The target is a bacterial peptidase A2 domain-containing protein, with the sequence: MNLYIDKKNHPHIKLTVFLSSKPLIVDCYVDTGFSGGISLPADLHSHFKQDAYTIQDFEIGDGSTFSSDVYKIKVQYGQTSKYLTLIFTPSPDILVGIEFLTGFKFTLDLKNFKIQLE

The starting antibody Fv, with its heavy and light chains each numbered sequentially, is: VH: EVQLVQSGAEVKKPGSSVKVSCKASGYSIRYDYISWVRQAPGQGLEWMGEILLLLDKIYYAQKFQGRVTITADESTSTAYMELSSLRSEDTAVYYCARVHFLQPLGYYWGQGTLVTVSS VL: NFMLTQPHSVSESPGKTVTISCTRSSGGIINDYVQWYQQRPGSAPTTVIYRGSKRASGVPDRFSGSIDSSSNSASLTISGLKTEDEADYYCQSIDIGTQALVFGGGTKLTVL

Folding the sequences together gives this model.
């Protein structure tokens, strides 16, 4: 199932991320407080051998902002492909944020436990 | 320098199983795809499956689903491929190959392990 | 679910140039996911080209790789052929949906 609500009522989406070696299907925590595209845990940063595209400021769910090196990555959900910003954050989760969601209608119904992306 | 050292050649009877090892001495395999590829005599290369320990991901080729088990032990930097219910057409050289999932400098191949299945 | 088609054999004289094709049957060929391997008789394969066009360490610059989107194919080009280039050559790509490595059937290069 590519879109689900976990046992803690957190929304998840499975995306194909087009890494240099081969595509990777990742289970992303959907974080509407993350203004970027996709994030990986910071401990993977030293293994990432691409030059940063730019530096940008990002807002997270508590309203705070930070600056990070930004990379570009292609992702795919169903038949839709997007180029997203990729950053490395202290979160242990793989996050997907507002940049990905923009252009979709995202519905999280915690009364009926329904999740939709259209 | 990363060398993949595979276990030695084996002769097996039909219906038995074989387990081939692939060791990357002095090197963590946590961040690598470790793929298994076989080559029957006079034939091309055939992918069997792979493991990425970092994400606990194991992928199997559909042809081998249910007969192949791929595992790895990070503490010994060793990957394993076990093929069950062996048939004569499973006679082949079995290779492991690795590539770092974020630093792809091409696959590095083990020396191969000949498995002969004969009655 | 696609196939990669290579010629069964190619031959050429020392010092000349040869090109080995690798045509993908369905879906678009993706440069970053194309590899080329050399296999000498009795030996394991070795990577000569990764990510479509990048030479592996120790591979001479007379080896080059490219793609052609219009023919949906990849090519391995070997210039200045030497007798030690005589080997089997395999292209390989990735089926995105299954994560499977897909190999071409291989090409036997003879240097006469």
């Amino acid at each position: 199932m590519n879109l689900y609500i976990d046992k803690k009522n957190h929304p998840h989406i499975k995306l194909t991320v087009f890494l240099s070696s081969k595509p990777l299907i990742v289970d992303c925590y959907v974080d509407t407080g993350f203004s970027g595209g996709i994030s990986l845990p910071a401990d993977l940063h030293s293994h990432f051998k691409q030059d940063a595209y730019t530096i940008q400021d990002f807002e997270i769910g508590d309203g705070s902002t930070f600056s990070s090196d930004v990379y570009k990555i292609k992702v795919q959900y169903g038949q839709t492909s997007k180029y997203l910003t990729l950053i490395f954050t202290p979160s242990p989760d793989i996050l997907v944020g507002i940049e990905f969601l923009t252009g979709f209608k995202f519905t999280l119904d915690l009364k009926n436990f329904k999740i939709q992306l259209e | 320098e990363v060398q993949l050292v595979q276990s030695g050649a084996e002769v097996k009877k039909p219906g038995s199983s074989v387990k081939v090892s692939c060791k990357a001495s002095g090197y963590s395999i946590r961040y690598d795809y470790i793929s298994w590829v076989r080559q029957a005599p006079g034939q091309g290369l055939e992918w069997m499956g792979e493991i990425l320990l970092l994400l606990d991901k194991i992928y199997y080729a559909q042809k081998f689903q249910g007969r192949v088990t791929i595992t790895a032990d990070e503490s010994t930097s060793t990957a394993y491929m076990e093929l069950s219910s062996l048939r004569s057409e499973d006679t082949a050289v079995y290779y492991c190959a690795r590539v770092h999932f974020l630093q792809p400098l091409g696959y590095y191949w083990g020396q191969g392990t000949l498995v002969t299945v004969s009655s | 679910n696609f196939m990669l088609t290579q010629p069964h054999s190619v031959s050429e004289s020392p010092g000349k140039t040869v090109t080995i094709s690798c045509t993908r049957s369905s879906g678009g060929i993706i440069n970053d996911y194309v590899q080329w391997y050399q296999q000498r008789p009795g030996s394991a394969p070795t990577t000569v080209i990764y990510r479509g066009s990048k030479r592996a360490s120790g591979v001479p610059d007379r080896f080059s790789g490219s793609i052609d989107s219009s023919s949906n194919s990849a090519s391995l080009t070997i210039s200045g052929l030497k007798t030690e280039d005589e080997a089997d050559y395999y292209c390989q790509s990735i089926d995105i949906g299954t994560q499977a490595l897909v190999f071409g059937g291989g090409t036997k290069l003879t240097v006469l």

All structures and effects described here come from computation, and none has been measured experimentally.

## Trial 1: light D32E

Light D32E is predicted to be tolerated, with no real change, and is not carried forward. This CDR-L1 aspartate only grazes target S20, and so does glutamate, which has the same charge and finds no new partner with its extra methylene.

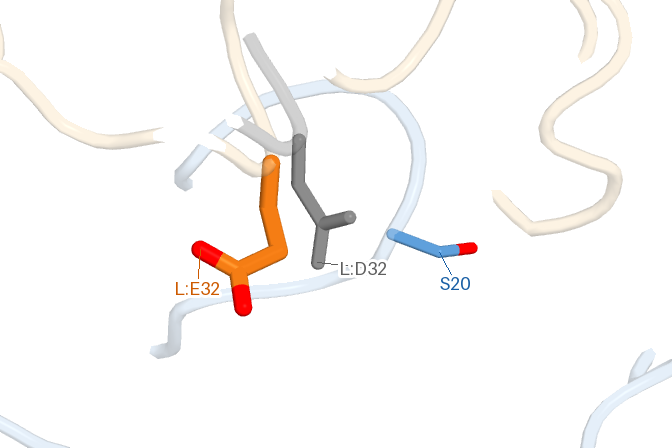
Light D32E beside target S20, with the old side chain in gray, the new one in orange and the target in blue. Throughout, dashed lines are the polar contacts of just the one model drawn; the text goes by what most predictions agree on, which may be fewer bonds.

## Trial 2: heavy D56G + light Q99Y

Heavy D56G + light Q99Y is predicted to be damaging and is dropped. Heavy D56 in CDR-H2 has no consistent target partner, whereas light Q99 in CDR-L3 makes backbone-mediated hydrogen bonds with target K22 and P23. The mutant cannot be placed reliably on the target, so we cannot tell whether the flexible glycine or the bulky tyrosine is responsible.

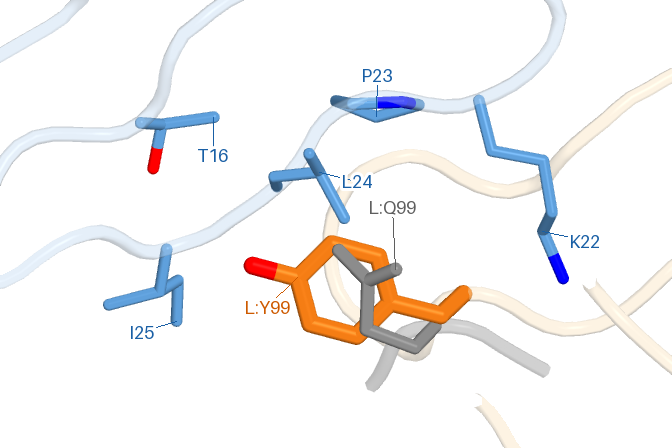
Light Q99Y with target T16 and K22 through I25.

## Trial 3: light L101Q

The prediction for light L101Q is damaging, so leucine stays. This CDR-L3 residue only brushes target K22, and the mutant gives no dependable model of the complex. The contacts offer little explanation, though a polar amide might disturb packing within the antibody.

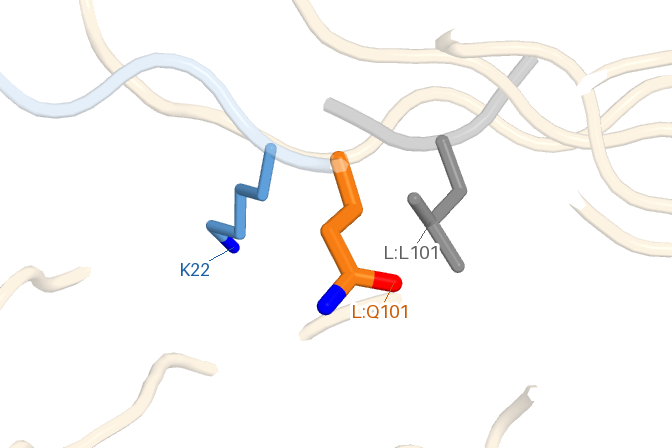
Light L101Q near target K22.

## Trial 4: heavy Y33F + heavy V99L

Heavy Y33F + heavy V99L is predicted to be strongly advantageous and becomes the best design so far. Without its hydroxyl, the CDR-H1 ring at heavy 33 still lies against target K22 and now meets target L24 too. In CDR-H3, the longer leucine reaches target S21, where valine made no lasting contact.

Nearby, heavy L52 gains contact with target L24, and heavy K57 hydrogen-bonds to the target I25 backbone. A closer, more hydrophobic fit along this stretch is a reasonable inference, but the trial does not separate the two mutations.

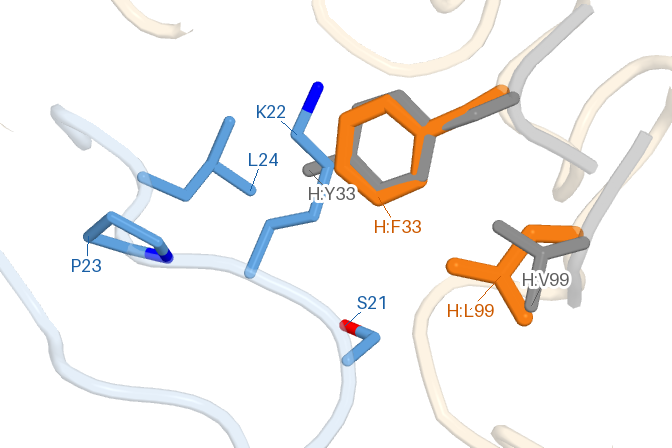
Heavy Y33F + heavy V99L with target S21 through L24.

## Trial 5: heavy L54Y

Heavy L54Y is predicted to be advantageous and is carried forward. The CDR-H2 leucine had no regular partner on the target. Tyrosine reaches a target helix, resting against D43 and L44 and hydrogen-bonding to D43. A ring tipped with a hydroxyl suits a leucine next to a carboxylate, and this apparently outweighs the lost contact between heavy L52 and target L24.

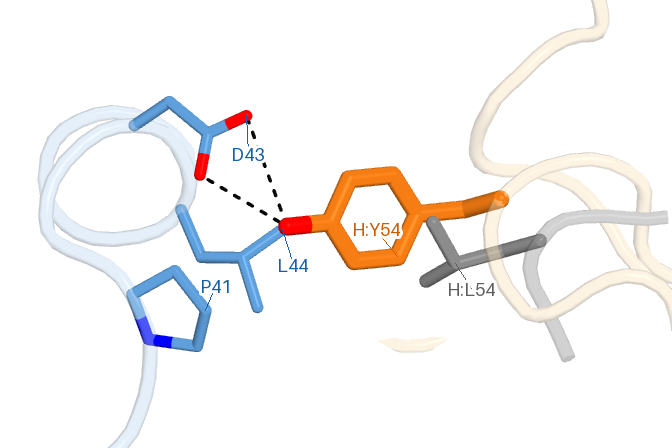
Heavy L54Y with target P41, D43 and L44.

## Trial 6: heavy Y54N + light I96F

Together, heavy Y54N + light I96F are predicted to be damaging, and neither is kept. The short asparagine loses the hydrogen bond to target D43 and scarcely reaches target L44. In CDR-L3, phenylalanine keeps the isoleucine's contact with target P23 but loses target F18, despite being larger. Either loss could account for the result.

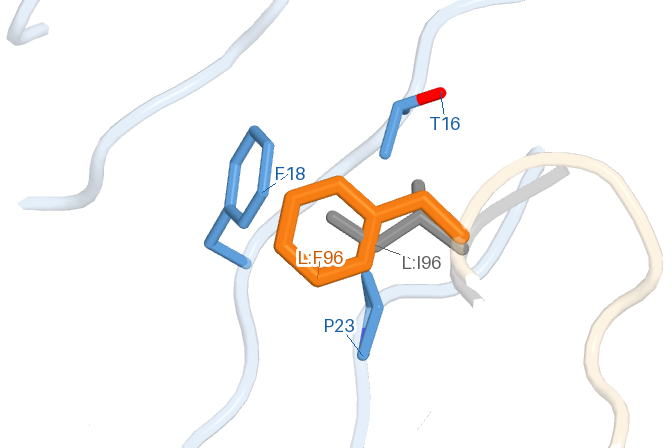
Light I96F with target T16, F18 and P23.

## Trial 7: heavy K57L

Heavy K57L is predicted to be tolerated, leaving the best design so far unchanged. The CDR-H2 lysine donates a hydrogen bond to the target I25 backbone, while leucine merely skims target L24 and I25. That bond seems to be worth little, perhaps because water can satisfy the same groups.

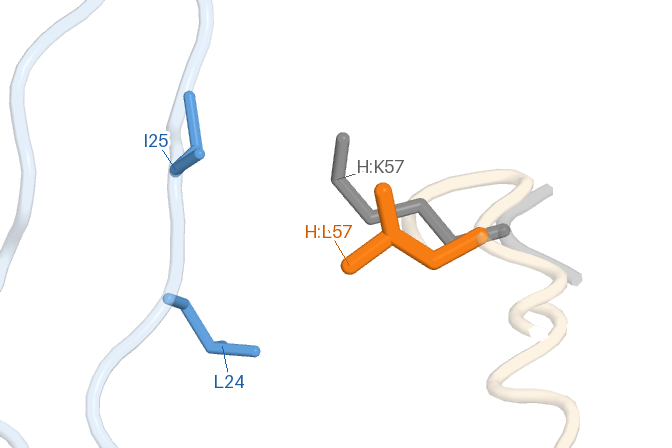
Heavy K57L beside target L24 and I25.

## Trial 8: heavy L99Y

Predicted to be advantageous, heavy L99Y joins the best design so far. Both side chains sit against target S21, so the contact differences lie elsewhere. Heavy Q103 gains a backbone-to-backbone hydrogen bond with target S21, heavy L105 closes on the same serine, and light Y33 bonds to the target F18 backbone.

In exchange, heavy L102 leaves target H47, heavy P104 leaves target S21, and light R51 loses a hydrogen bond to target S20. The larger ring probably helps by settling CDR-H3 around the target loop.

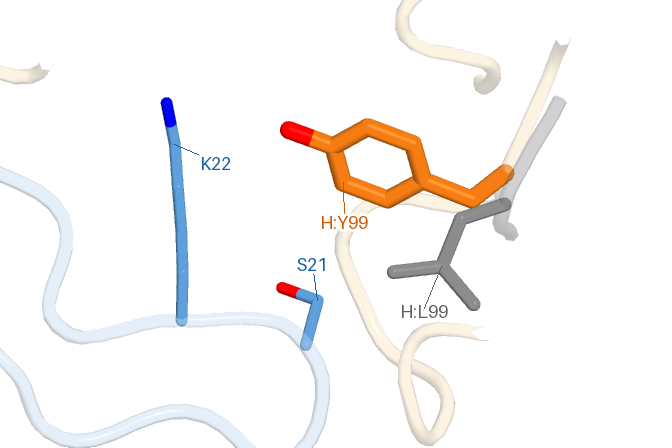
Heavy L99Y with target S21 and K22.

## Trial 9: light I94L + light I96L

Light I94L + light I96L is predicted to be severely damaging, and both CDR-L3 isoleucines stay. Light L94 still meets target K22 and P23, but light L96 loses target T16 and F18, keeping only P23. Heavy Y99 and F101 also lose interactions with target S21. Since leucine and isoleucine differ only in branching, shape seems to matter here beyond hydrophobicity, though neither mutation is tested alone.

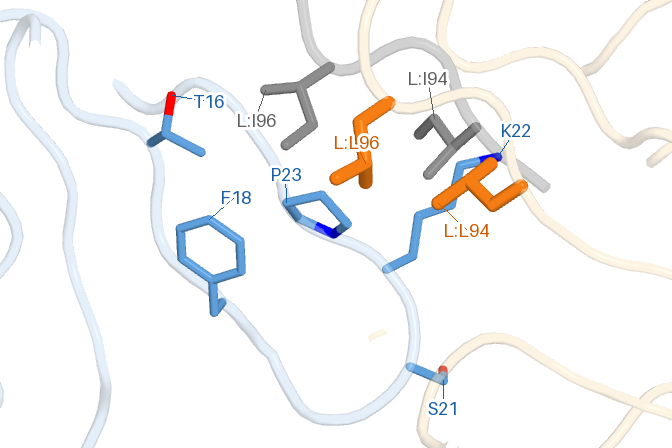
Light I94L + light I96L with target T16, F18 and S21 through P23.

## Trial 10: heavy F101I + light I96F

The pair heavy F101I + light I96F is predicted to be highly damaging and is discarded. Heavy F101 in CDR-H3 contacts target L44 and bonds through its backbone to target S21, while light I96 covers target T16, F18 and P23. No trustworthy arrangement emerges for the mutant complex, so the cost cannot be assigned to either site.

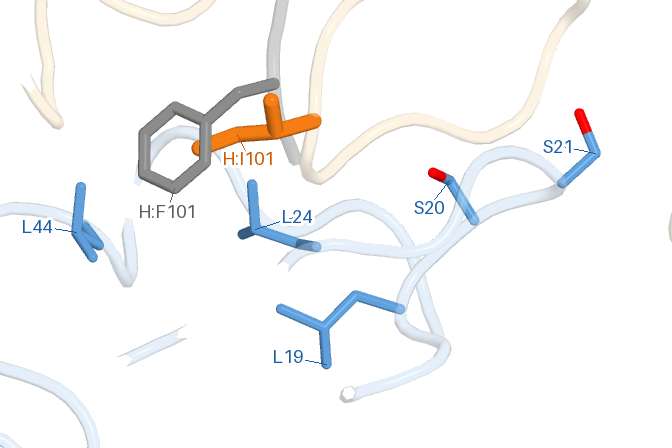
Heavy F101I with target L19 through S21, L24 and L44.

## Trial 11: light R51W

Light R51W is predicted to be tolerated, without a gain, so arginine remains. This CDR-L2 residue leans on target S20 and hydrogen-bonds to its backbone, whereas tryptophan makes only glancing contact. Elsewhere, heavy Y99 picks up target K22 and light Y33 loses its packing against target L19. The arginine's interactions appear either dispensable or easily compensated.

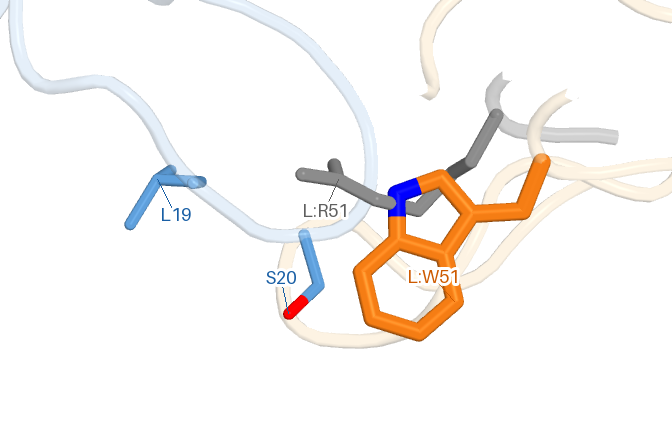
Light R51W beside target L19 and S20.

## Trial 12: heavy L102Y + heavy L105Y

Heavy L102Y + heavy L105Y is predicted to be strongly damaging, and the CDR-H3 leucines are retained. Heavy 102 keeps target L19 but trades L44 for F48, and heavy 105 moves from target S21 to K49. Heavy Y54, H100 and Q103 lose their hydrogen bonds to target D43, H47 and S21, respectively. The added bulk may push the loop and its neighbours out of register.

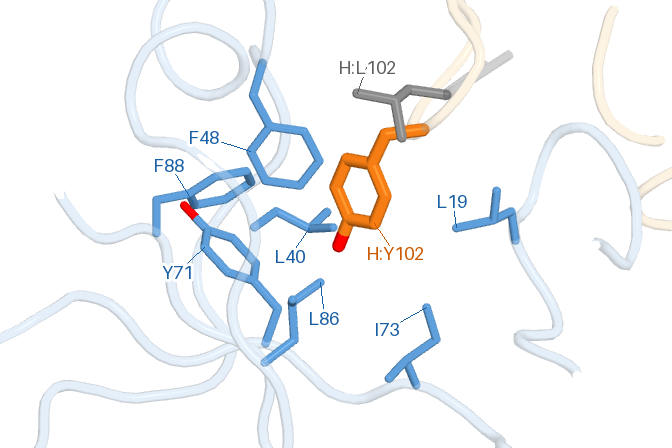
Heavy L102Y among target residues including L19, L40 and F48.

## Trial 13: heavy F101L

On its own, heavy F101L is predicted to be damaging and is not kept. Leucine preserves the backbone hydrogen bond to target S21 but contacts target L19 in place of L44. Heavy Q103 loses its backbone pairing with target S21, and heavy K57 disengages from target L24 and I25. The phenyl ring may be what lets this position bridge the target's loop and helix.

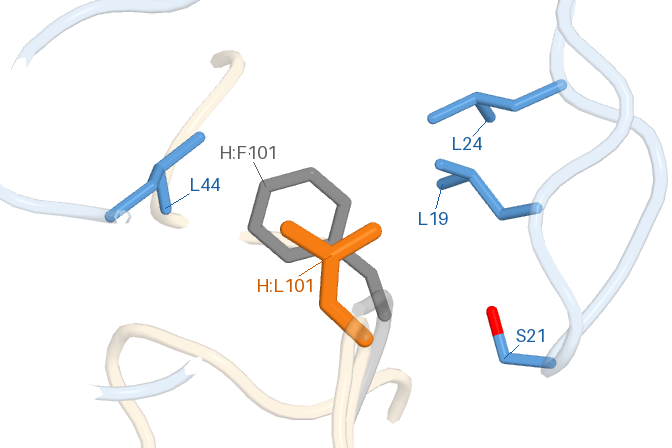
Heavy F101L with target L19, S21, L24 and L44.

## Trial 14: heavy Y99L + heavy F101L

The prediction for heavy Y99L + heavy F101L is damaging, so both aromatics stay. Heavy L99 still touches target S21, while heavy L101 again swaps target L44 for L19 and heavy Q103 again loses its bond to target S21. Each mutation is unfavorable separately, and restoring leucine at heavy 99 does not rescue leucine at heavy 101.

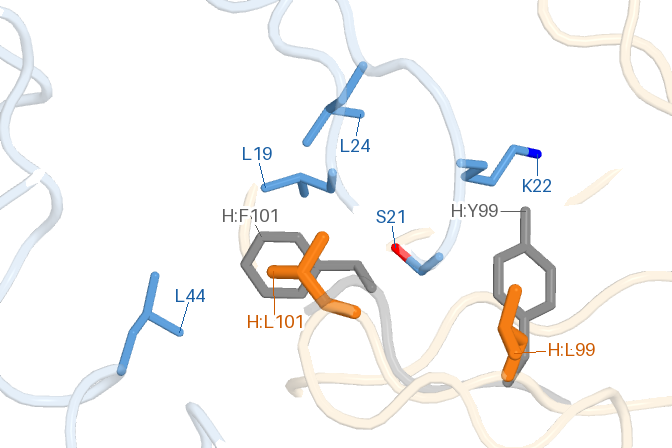
Heavy Y99L + heavy F101L with target L19, S21, K22, L24 and L44.

## Trial 15: light Y33N + light Q99H

Light Y33N + light Q99H is predicted to be severely damaging and is dropped. Light Y33 in CDR-L1 nestles along the target segment from F18 to P23, bonding to the backbone of F18 and L19; asparagine hardly reaches even target S21. Light Q99 lies against target L24 and I25 and bonds to the target backbone at P23 and I25, where histidine manages only faint contact. Both sites lose packing and hydrogen bonds, so both may contribute.

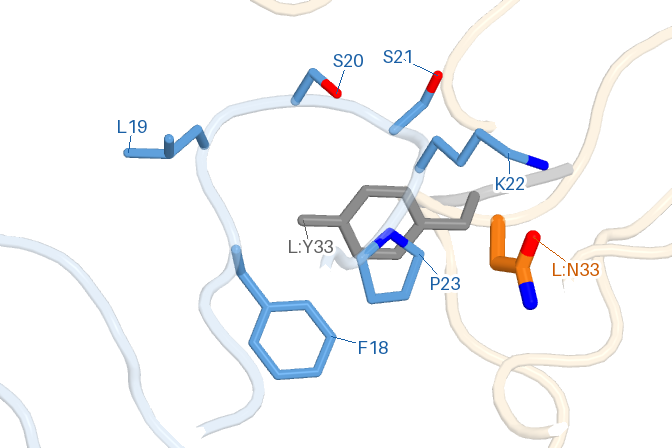
Light Y33N with target F18 through P23.

## Trial 16: heavy H100L + light Q99Y

Combining heavy H100L + light Q99Y is predicted to be highly damaging, and neither is adopted. Heavy H100 in CDR-H3 rests against target H47 and hydrogen-bonds to it; leucine loses this partner and just brushes target S21. Light Y99 finds hydrogen bonds to target T16 and K22 but gives up the glutamine's bonds to the target backbone. The new contacts evidently fall short, although each mutation's share is unknown.

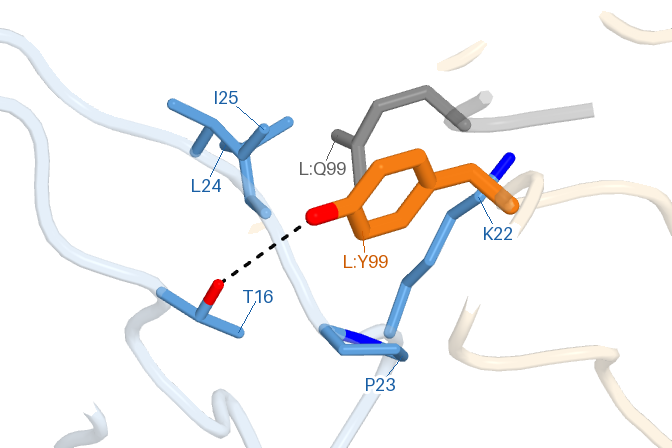
Light Q99Y with target T16 and K22 through I25.

## Trial 17: heavy P104R

Heavy P104R is predicted to be strongly damaging, so proline stays. Arginine keeps the contact with target S20 and adds target L19, and heavy Y99 gains hydrogen bonds to target S21. However, heavy F101 loses its backbone bond to that serine, and heavy K57 leaves target L24 and I25. These exchanges do not clearly explain so large a penalty; proline's rigidity may be holding CDR-H3 in shape.

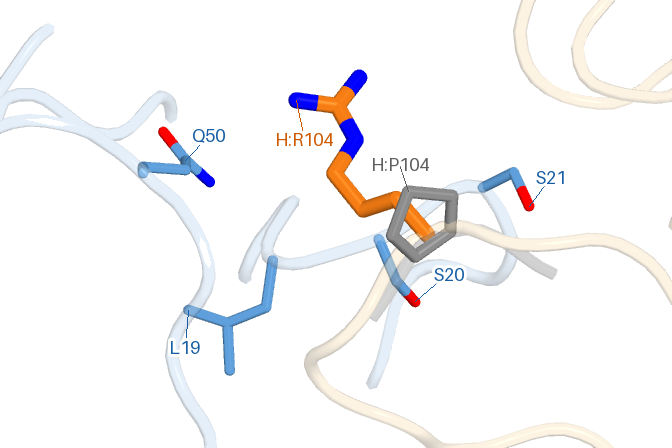
Heavy P104R with target L19, S20, S21 and Q50.

## The final design

The best design overall carries heavy Y33F + heavy L54Y + heavy V99Y, a combination predicted to be strongly advantageous over the start, with a confidently modelled interface. Its sequence is: VH: EVQLVQSGAEVKKPGSSVKVSCKASGYSIRYDFISWVRQAPGQGLEWMGEILLYLDKIYYAQKFQGRVTITADESTSTAYMELSSLRSEDTAVYYCARYHFLQPLGYYWGQGTLVTVSS VL: NFMLTQPHSVSESPGKTVTISCTRSSGGIINDYVQWYQQRPGSAPTTVIYRGSKRASGVPDRFSGSIDSSSNSASLTISGLKTEDEADYYCQSIDIGTQALVFGGGTKLTVL

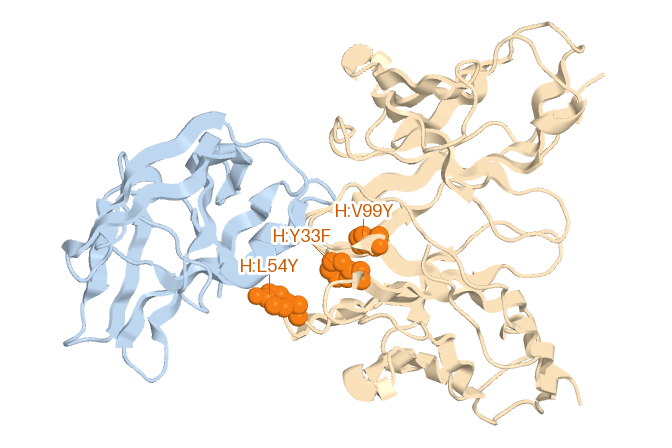
The final complex, with the target in pale blue, the binder in pale orange and side chains that differ from the start as orange spheres.

## What this target wants

The predictions favor a binder that grips the target segment from F18 to I25 while reaching its helical residues D43, L44 and H47. The clearest evidence is for aromatics: tyrosine at heavy 54 for target D43 and L44, tyrosine at heavy 99 beside target S21, and phenylalanine at heavy 101 for target L44. Single mutations also support keeping proline at heavy 104 and leucine at light 101.

Paired mutations suggest, less directly, phenylalanine at heavy 33 over target K22 and L24, histidine at heavy 100 against target H47, leucines at heavy 102 and 105, and isoleucines at light 94 and 96 around target P23. They likewise support light Y33 and Q99 as hydrogen-bond partners for the target backbone. Heavy E50 forms a modelled salt bridge with target K22 but is never varied.

Light 32, light 51 and heavy 57 each accept the one substitution tried. The predictions argue against shrinking the contacting aromatics, crowding heavy 102 to 105 with larger residues, or treating similar hydrophobic side chains as interchangeable.